# Reading a nanobody interface: swaps against a YlxR domain protein

The target is a YlxR domain-containing protein from Actinomycetes: MSADGVDSTLVTRTCIGCRSRDAVTALVRLVAVPGETTTVVTPDPRRSMPGRGAHLHPDPRCLELARRRKAFGRALRLEGPLDLTPLDAVADRTMHQ

The starting binder is a 120-residue nanobody (VHH): QLQLVESGGGLVQPGGSLRLSCEASGFHVAYFGMAWYRQAPGKQRELVAFIYIGGDLKYADSVKGRFTISRDNAKNTVYLQMNSLRPEDTAIYYCAKKGGYPNSNEVAYWGKGTPVTVSS

Structure prediction before any mutation:
Amino acid sequence: MSADGVDSTLVTRTCIGCRSRDAVTALVRLVAVPGETTTVVTPDPRRSMPGRGAHLHPDPRCLELARRRKAFGRALRLEGPLDLTPLDAVADRTMHQ
Amino acid sequence: QLQLVESGGGLVQPGGSLRLSCEASGFHVAYFGMAWYRQAPGKQRELVAFIYIGGDLKYADSVKGRFTISRDNAKNTVYLQMNSLRPEDTAIYYCAKKGGYPNSNEVAYWGKGTPVTVSS
Repeated sequence: MSADGVDSTLVTRTCIGCRSRDAVTALVRLVAVPGETTTVVTPDPRRSMPGRGAHLHPDPRCLELARRRKAFGRALRLEGPLDLTPLDAVADRTMHQ
Repeated sequence: QLQLVESGGGLVQPGGSLRLSCEASGFHVAYFGMAWYRQAPGKQRELVAFIYIGGDLKYADSVKGRFTISRDNAKNTVYLQMNSLRPEDTAIYYCAKKGGYPNSNEVAYWGKGTPVTVSS
């Protein structure tokens, strides 16, 4: 039970980068969307898109861990090359200052 | 470069309304928690309204039913609609970007603030 009014409805998911669990409200949902030549891993921040989802902290370290571990294909049950370009916008690259 | 630009503050009579805007650059507002805080002279800065990733909302008890936070992802802008304003709402209002990890509930970046004065 959270004192903040987020109680029995609190949903948690595992970040595919760092593998830690967190509230779904702290994670960006990712889905697979067919592209013209490749499958595109696409942010779904409103959690409104159909299909299997993966979850990621919007943080450069978690993004890099997921890339190195090739976690996107495994988490989304995808084979073959993936277009990860949309994920560049998810991580806040300026926070390193 | 990350930037938060607040606008819409000013002087208003009790019972009046204001709409604050916070235009963000350097990141996408859809992918982070975003919030409005306020600070009255001599007081600690307090959370007013919070919009989580995914769109869930949280408000301070003192503003529930009067204030509405919203987000326009296409304009990369967060709003605070303030209705039924009271003199105790007088403060500097700050837009805030929450962190990504590990401290997603802590503020990672503050705007410069926009003053709001509610007075006769």

Numbering runs sequentially along each chain, not by an antibody scheme, and residues belong to the binder unless marked as the target's. All structures and swap effects here are inferred from computer predictions, not measured.

The site combines nonpolar surface, including target V28, P43, P45 and P58, with charged residues such as target R47 and D92. In the starting model, CDR1 lays Y31 and F32 on the nonpolar surface, while I53 and G54 in CDR2 form backbone hydrogen bonds with target T25 and P45. In CDR3, K97 forms a salt bridge with target D92, and Y101 rests against target C18, H57, D59 and C62. The starting design is the first running best.

## Design 1

Is the S104G variant predicted to bind the target more tightly than the running best does?

Result: No, far less tightly. S104 in CDR3 only grazes target D22 and A26, yet the variant has no reliable bound model. Such light contacts do not explain the loss, though glycine may make the loop too flexible.

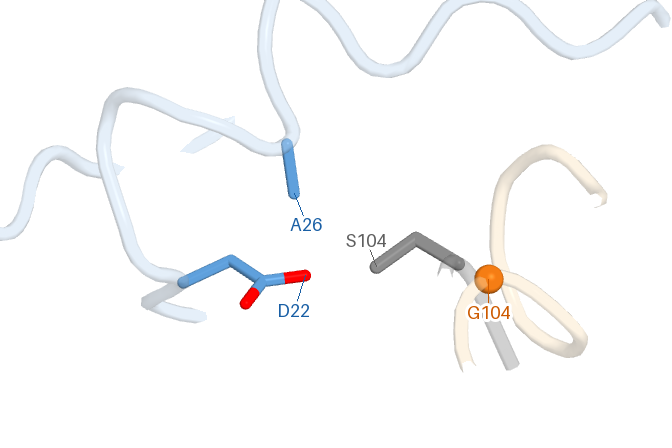
S104G overlaid on the earlier pose near target D22 and A26, with the old side chain gray, the new one orange and target residues blue. The close-ups each come from a single predicted structure, whose polar contacts are dashed; the text counts only contacts that most of the models share.

## Design 2

What is the expected binding consequence of G54Y?

Result: Greatly reduced binding is expected. G54 in CDR2 makes a backbone-to-backbone hydrogen bond with target P45, and with tyrosine the binder's placement becomes uncertain. So close an approach probably leaves no room for an aromatic ring.

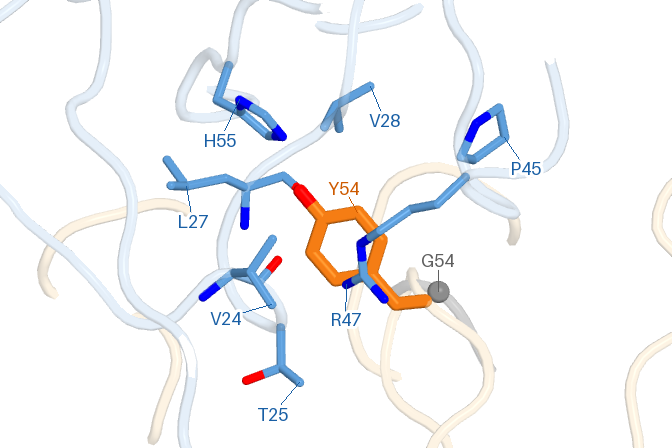
G54Y overlaid on the earlier pose, with target T25, P45 and R47.

## Design 3

Is A30E+G54A+S104L predicted to be affinity-enhancing, affinity-reducing or affinity-neutral?

Result: Strongly affinity-reducing, as modelled. Beforehand, A30 and G54 both meet target P45, and S104 brushes target D22 and A26. Afterwards, no convincing complex forms. Even a methyl group may crowd position 54, but the three effects cannot be separated.

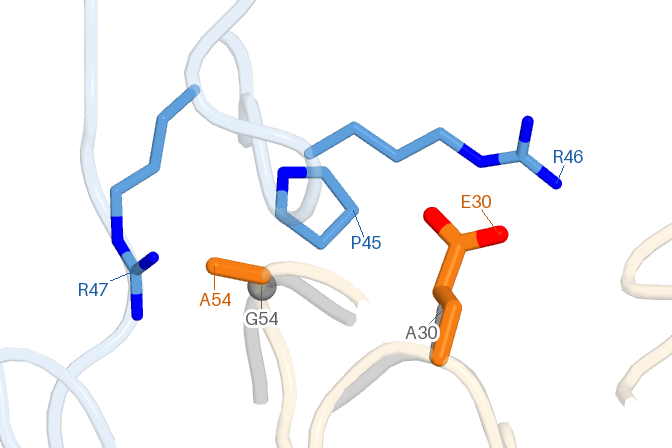
G54A and A30E overlaid on the earlier pose, with target P45, R46 and R47.

## Design 4

If H28N is adopted, is it worth keeping for predicted binding?

Result: Yes, predicted binding improves, and H28N enters the running best. H28 in CDR1 lies against target A89, whereas the smaller, polar asparagine hardly reaches it. The lighter contact does not by itself explain the gain, though the histidine ring may fit awkwardly beside this target helix.

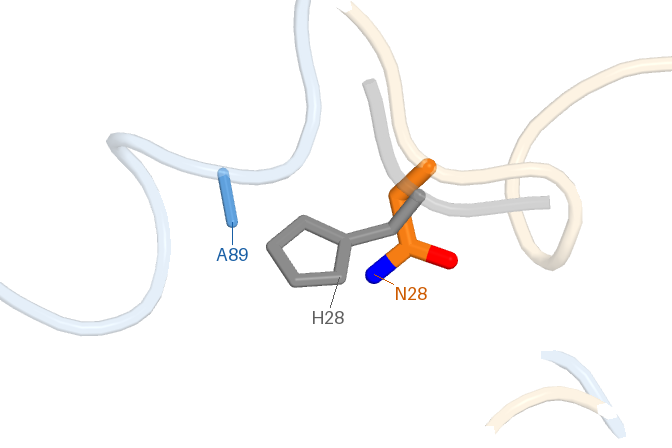
H28N beside target A89.

## Design 5

After G26N+F32Y+Y52F, is the binder expected to bind more or less avidly?

Result: Far less avidly, the prediction suggests. In the running best, G26 skims target D92, F32 sits on target P58 and D92, and Y52 covers target T9 and T25. The variant cannot be placed with confidence. It restricts a flexible backbone position, adds a hydroxyl to one ring and removes one from another, and any of these could be responsible.

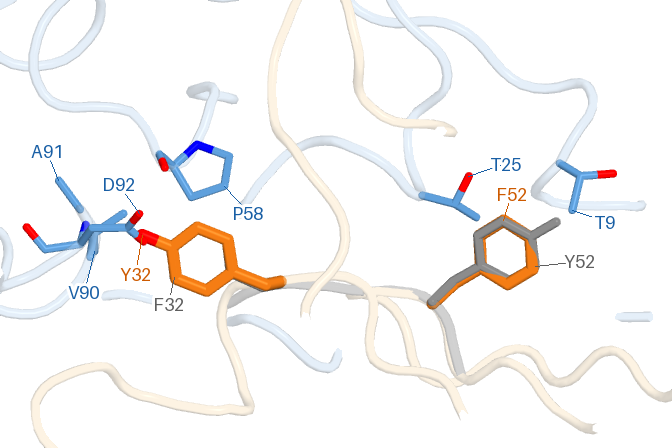
F32Y and Y52F overlaid on the earlier pose, with target T9, T25, P58 and D92.

## Design 6

Is the S104Q variant predicted to bind more tightly than the running best?

Result: No, much less tightly. S104 has only a glancing contact with target A26, and glutamine leaves the binding mode unresolved. Since both smaller glycine and longer glutamine fare poorly, serine's short polar side chain may help shape CDR3.

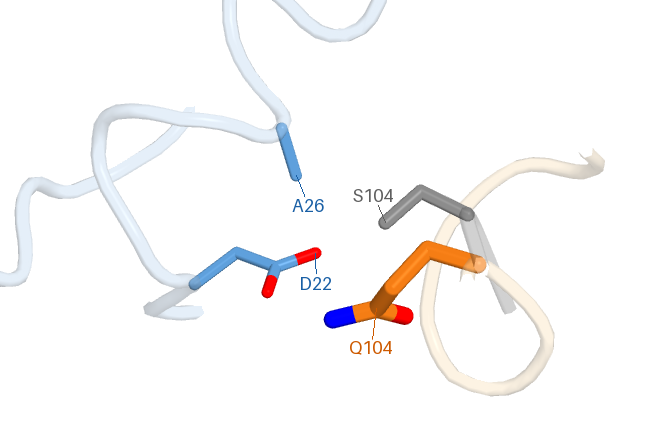
S104Q overlaid on the earlier pose, with target D22 and A26.

## Design 7

How would you summarise the predicted binding consequence of E106R?

Result: Sharply reduced predicted binding. E106 in CDR3 has no lasting contact with the target, yet the arginine variant finds no dependable position. Contacts offer no explanation. Reversing the charge might disturb the loop or work against an arginine-rich target.

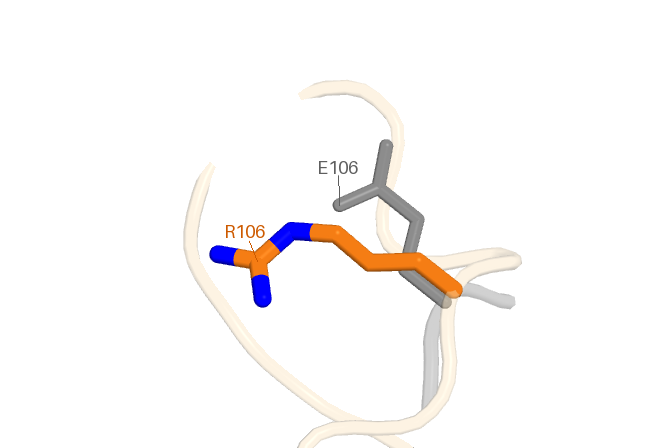
E106R overlaid on the earlier pose, with no target residue close enough to draw.

## Design 8

How would you categorise A30I: predicted to enhance affinity, reduce it or leave it alone?

Result: It enhances predicted affinity, and A30I joins H28N in the running best. Both side chains rest on target P45, but isoleucine offers the proline ring more nonpolar surface. N28 also gains a hydrogen bond to the backbone of target A89, suggesting that CDR1 settles more snugly.

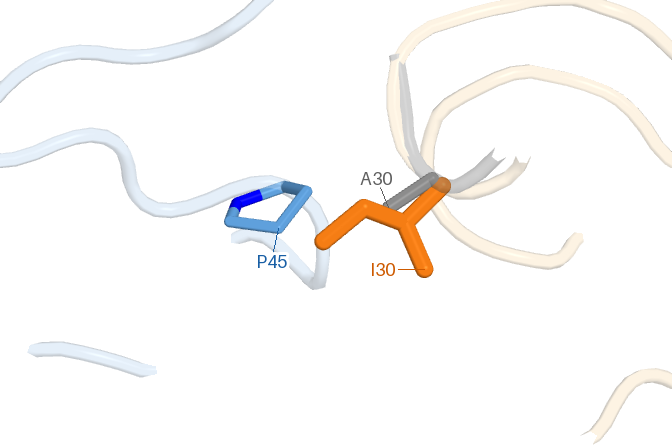
A30I beside target P45.

## Design 9

Would D56H be worth keeping for binding purposes?

Result: No, predicted binding declines steeply. D56 in CDR2 hydrogen-bonds to target S8 and forms a salt bridge with target R47. The histidine variant gives no trustworthy complex, plausibly because a mostly neutral ring cannot replace a carboxylate as the arginine's partner.

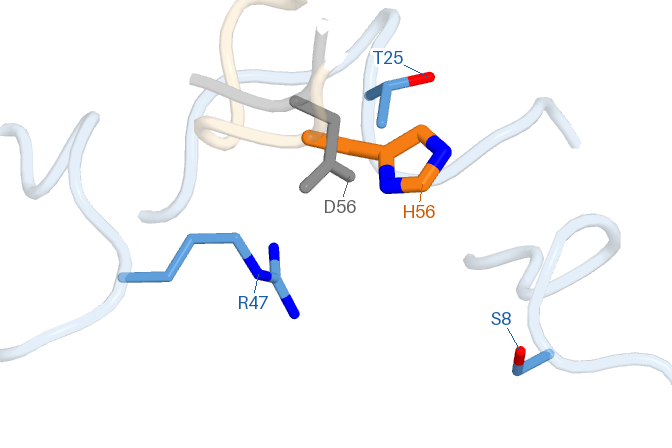
D56H with target S8, T25 and R47.

## Design 10

After Y31A, does the modelled binder hold the target more or less avidly?

Result: Much less avidly, by prediction. Y31 in CDR1 spreads across target V28, P43, P45, A89 and V90, and with alanine the binder has no clear seat. A methyl group probably cannot fill the hydrophobic patch that the ring covers.

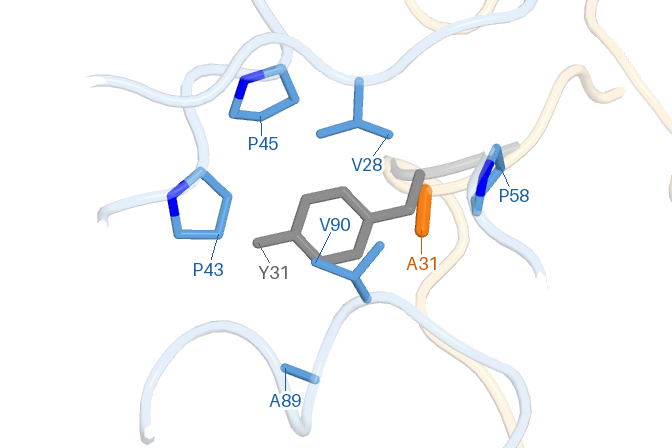
Y31A overlaid on the earlier pose, with target V28, P43, P45, A89 and V90.

## Design 11

Is F32I+I53L+Y101F predicted to bind more tightly than the running best?

Result: No, far less tightly. Before the swaps, F32 contacts target P58, A91 and D92, and I53 nestles among target A26, L27, V28 and P58. Y101 lies along target C18, H57, D59 and C62, its backbone bonded to target R61. The variant's arrangement is uncertain. All the replacements are hydrophobic, so shape or the lost hydroxyl may matter, but no single swap can be blamed.

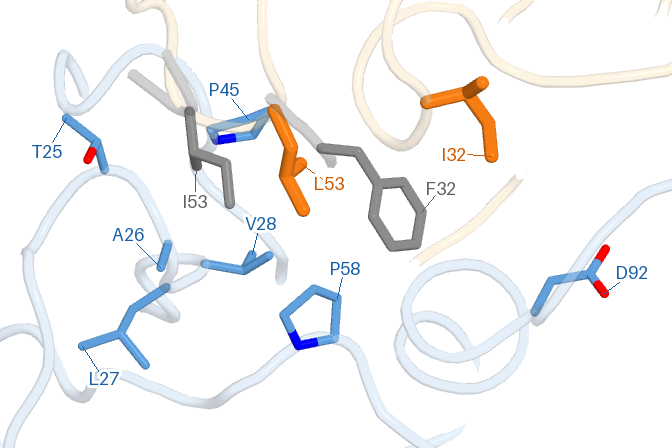
I53L and F32I with target A26, L27, V28, P58 and D92.

## Design 12

What binding consequence is expected from F32L+G54I+G100H?

Result: Greatly reduced binding is expected, with no well-defined complex. The swaps remove the aromatic ring beside target P58, add a branched side chain where G54 bonds to target P45, and enlarge G100, which just reaches target H57, P58 and D59. Crowding at position 54 would fit designs 2 and 3, although the other swaps may contribute.

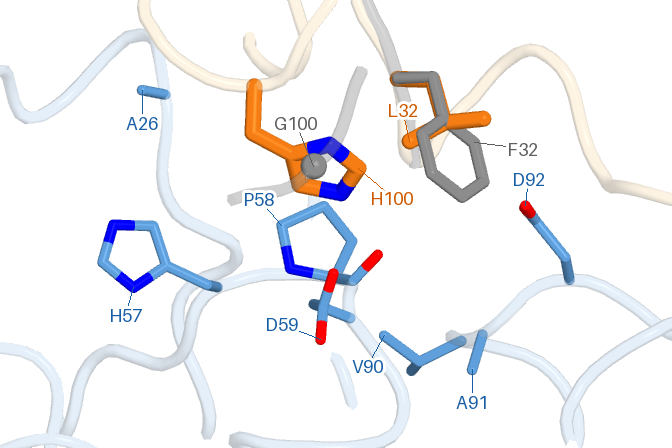
G100H and F32L overlaid on the earlier pose, with target H57, P58, D59 and D92.

## Design 13

Is I53Y computed to be affinity-enhancing, affinity-reducing or affinity-neutral?

Result: Strongly affinity-reducing in the model. I53 tucks its side chain against target A26, L27, V28 and P58 while its backbone bonds to target T25 and R47. Tyrosine yields no reliable fit, probably because its larger ring displaces this closely held stretch of CDR2.

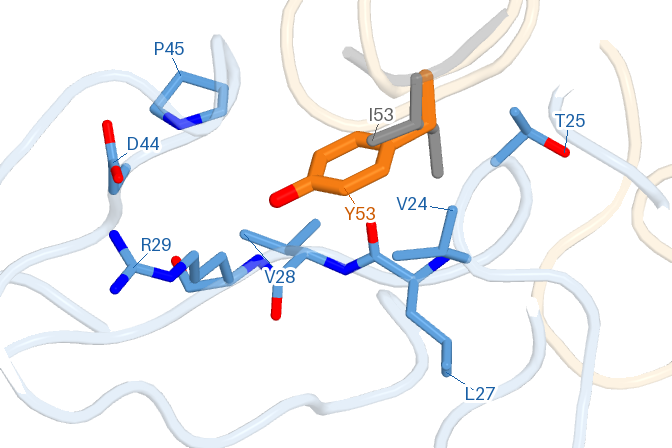
I53Y overlaid on the earlier pose, with target T25, L27, V28 and P45.

## Design 14

If G54E is adopted, is it worth keeping?

Result: No, predicted binding falls sharply. The backbone bond from G54 to target P45 gives way to an uncertain complex, even though target R46 and R47 are nearby potential partners for glutamate. As with tyrosine, lack of space is the likely problem.

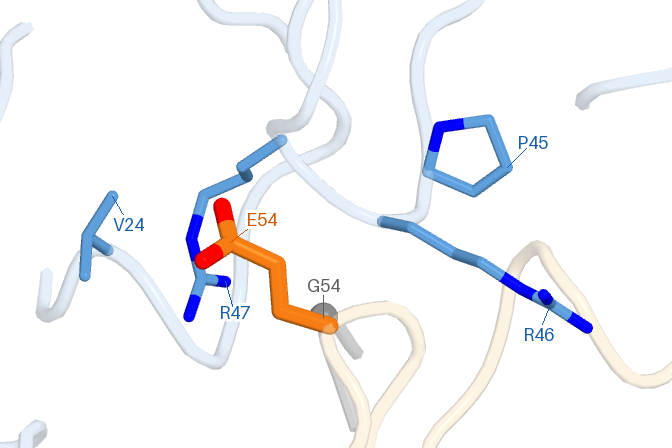
G54E overlaid on the earlier pose, with target P45, R46 and R47.

## Design 15

After N28D+D56E+A108D, is the binder expected to bind more or less avidly?

Result: More avidly, the prediction suggests, and all three swaps join I30 in the running best. E56 keeps the hydrogen bond to target S8 and the salt bridge with target R47, and its longer chain adds packing against target S8 and T25.

The other changes look less helpful. D28 loses the hydrogen bond to target A89, and the Y101 backbone loses its bond to target R61. In CDR3, where A108 has no steady contact, D108 puts a negative charge near the similarly charged target D92. The gain belongs to the combination, and the contacts do not fully explain it.

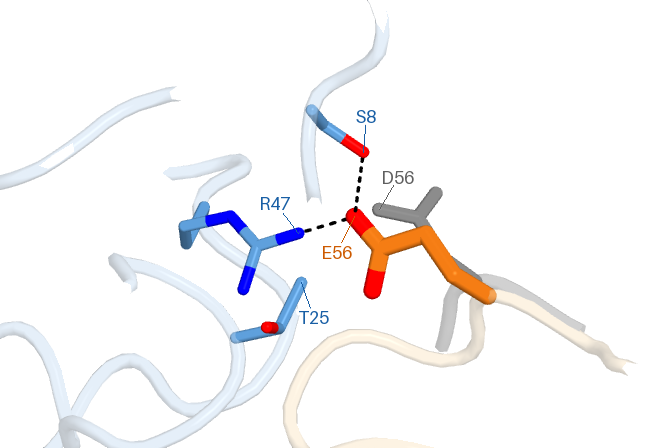
D56E with target S8, T25 and R47.

## Design 16

Is I53L+Y101F+E106K predicted to bind more tightly than the running best?

Result: No, much less tightly, and its placement is doubtful. Leucine changes the branching of the closely packed I53. Y101 by now only brushes target H57, D59 and R61, and E106 still has no steady partner. The design shares two swaps with design 11 and a charge reversal with design 7, so several causes are possible.

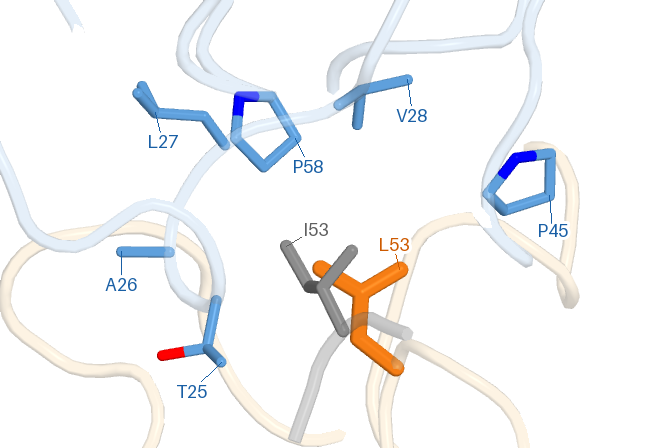
I53L with target T25, A26, L27, V28 and P58.

## Design 17

How would you summarise the predicted binding consequence of E56D?

Result: Essentially unaltered predicted binding, so the running best keeps E56. Aspartate retains the hydrogen bond to target S8 and the salt bridge with target R47 but gives up the extra packing, while I30 gains contact with target R46. Charge seems to matter more than length here, so D56E alone is unlikely to explain design 15.

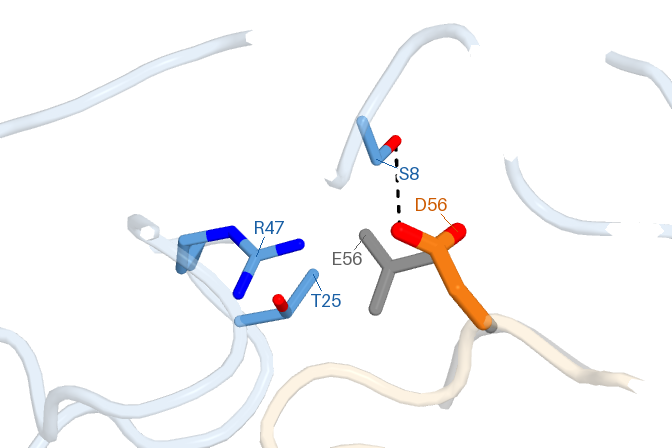
E56D with target S8, T25 and R47.

## Design 18

Is G26E expected to be affinity-enhancing, affinity-reducing or affinity-neutral?

Result: Strongly affinity-reducing, as predicted. In the running best, G26 in CDR1 makes a backbone-to-backbone hydrogen bond with target R93. Glutamate instead leans on target H96, and F32 loses contact with target A91. Glycine may permit a backbone shape or close approach that glutamate cannot.

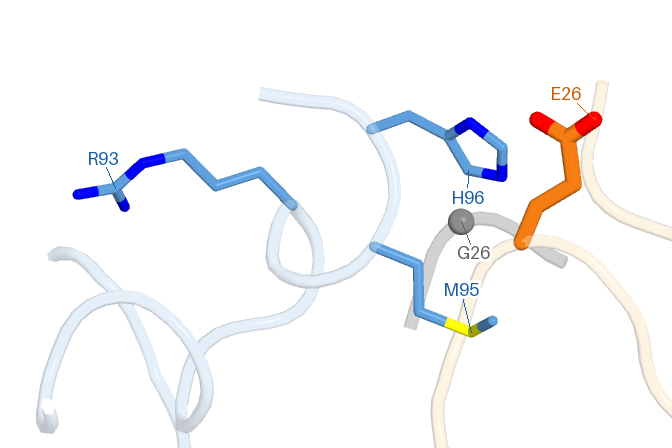
G26E with target R93, M95 and H96.

## Design 19

Would Y101E be worth keeping for binding purposes?

Result: No, predicted binding drops greatly. Y101 touches target H57, D59 and R61 only lightly, yet the variant has no credible bound model. Those contacts alone do not explain it. Glutamate may repel target D59, or the ring may support the shape of CDR3.

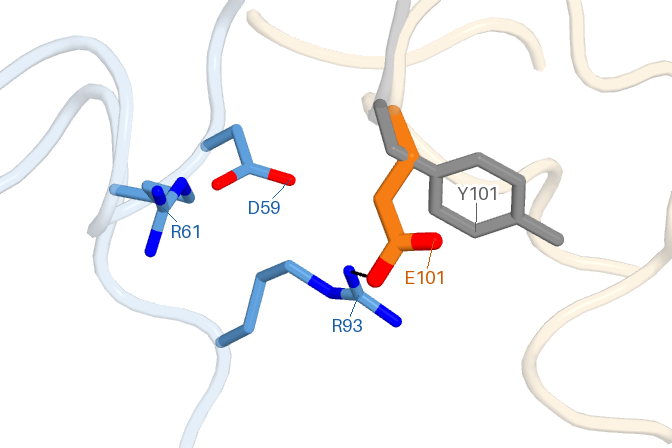
Y101E with target D59, R61 and R93.

## What this target wants from a binder

The overall best is design 15: QLQLVESGGGLVQPGGSLRLSCEASGFDVIYFGMAWYRQAPGKQRELVAFIYIGGELKYADSVKGRFTISRDNAKNTVYLQMNSLRPEDTAIYYCAKKGGYPNSNEVDYWGKGTPVTVSS

It differs from the start by H28D+A30I+D56E+A108D and is predicted to bind far better, with a confidently modelled interface.

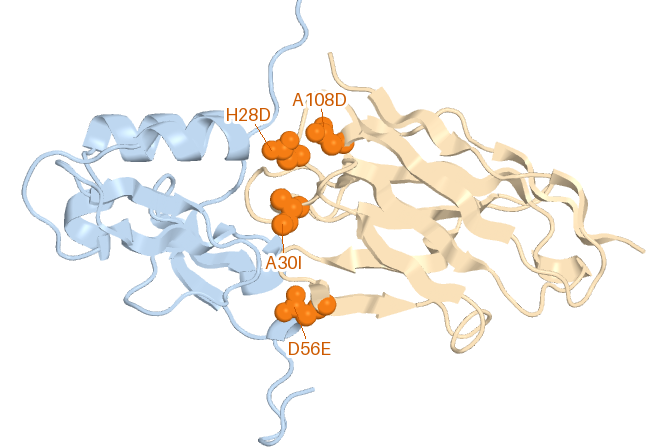
The whole final complex, with the target pale blue, the binder pale orange and side chains that differ from the start as orange spheres.

The predictions favor a closely fitted nonpolar core: an aromatic Y31 over target V28, P43, P45, A89 and V90, isoleucine rather than alanine at position 30 against target P45, and a branched aliphatic I53 against target A26, L27, V28 and P58. F32 and Y52 extend this packing, though neither is varied alone. Glycine is favored at positions 26 and 54, where the two backbones hydrogen-bond.

Around the core, the predictions favor an acid of either length at position 56, facing target S8 and R47. The final model also pairs K97 and F27 with target D92, sets P102 against target C18, H57 and C62, and bonds N103 to target R21 and D22, although no swap tests these positions.

The predictions argue against adding side chains at 26 or 54, shrinking Y31, putting a bulky ring at 53 or losing the charge at 56. They also favor keeping Y101, S104 and E106 in CDR3, where the swaps tried are costly despite little or no direct contact with the target.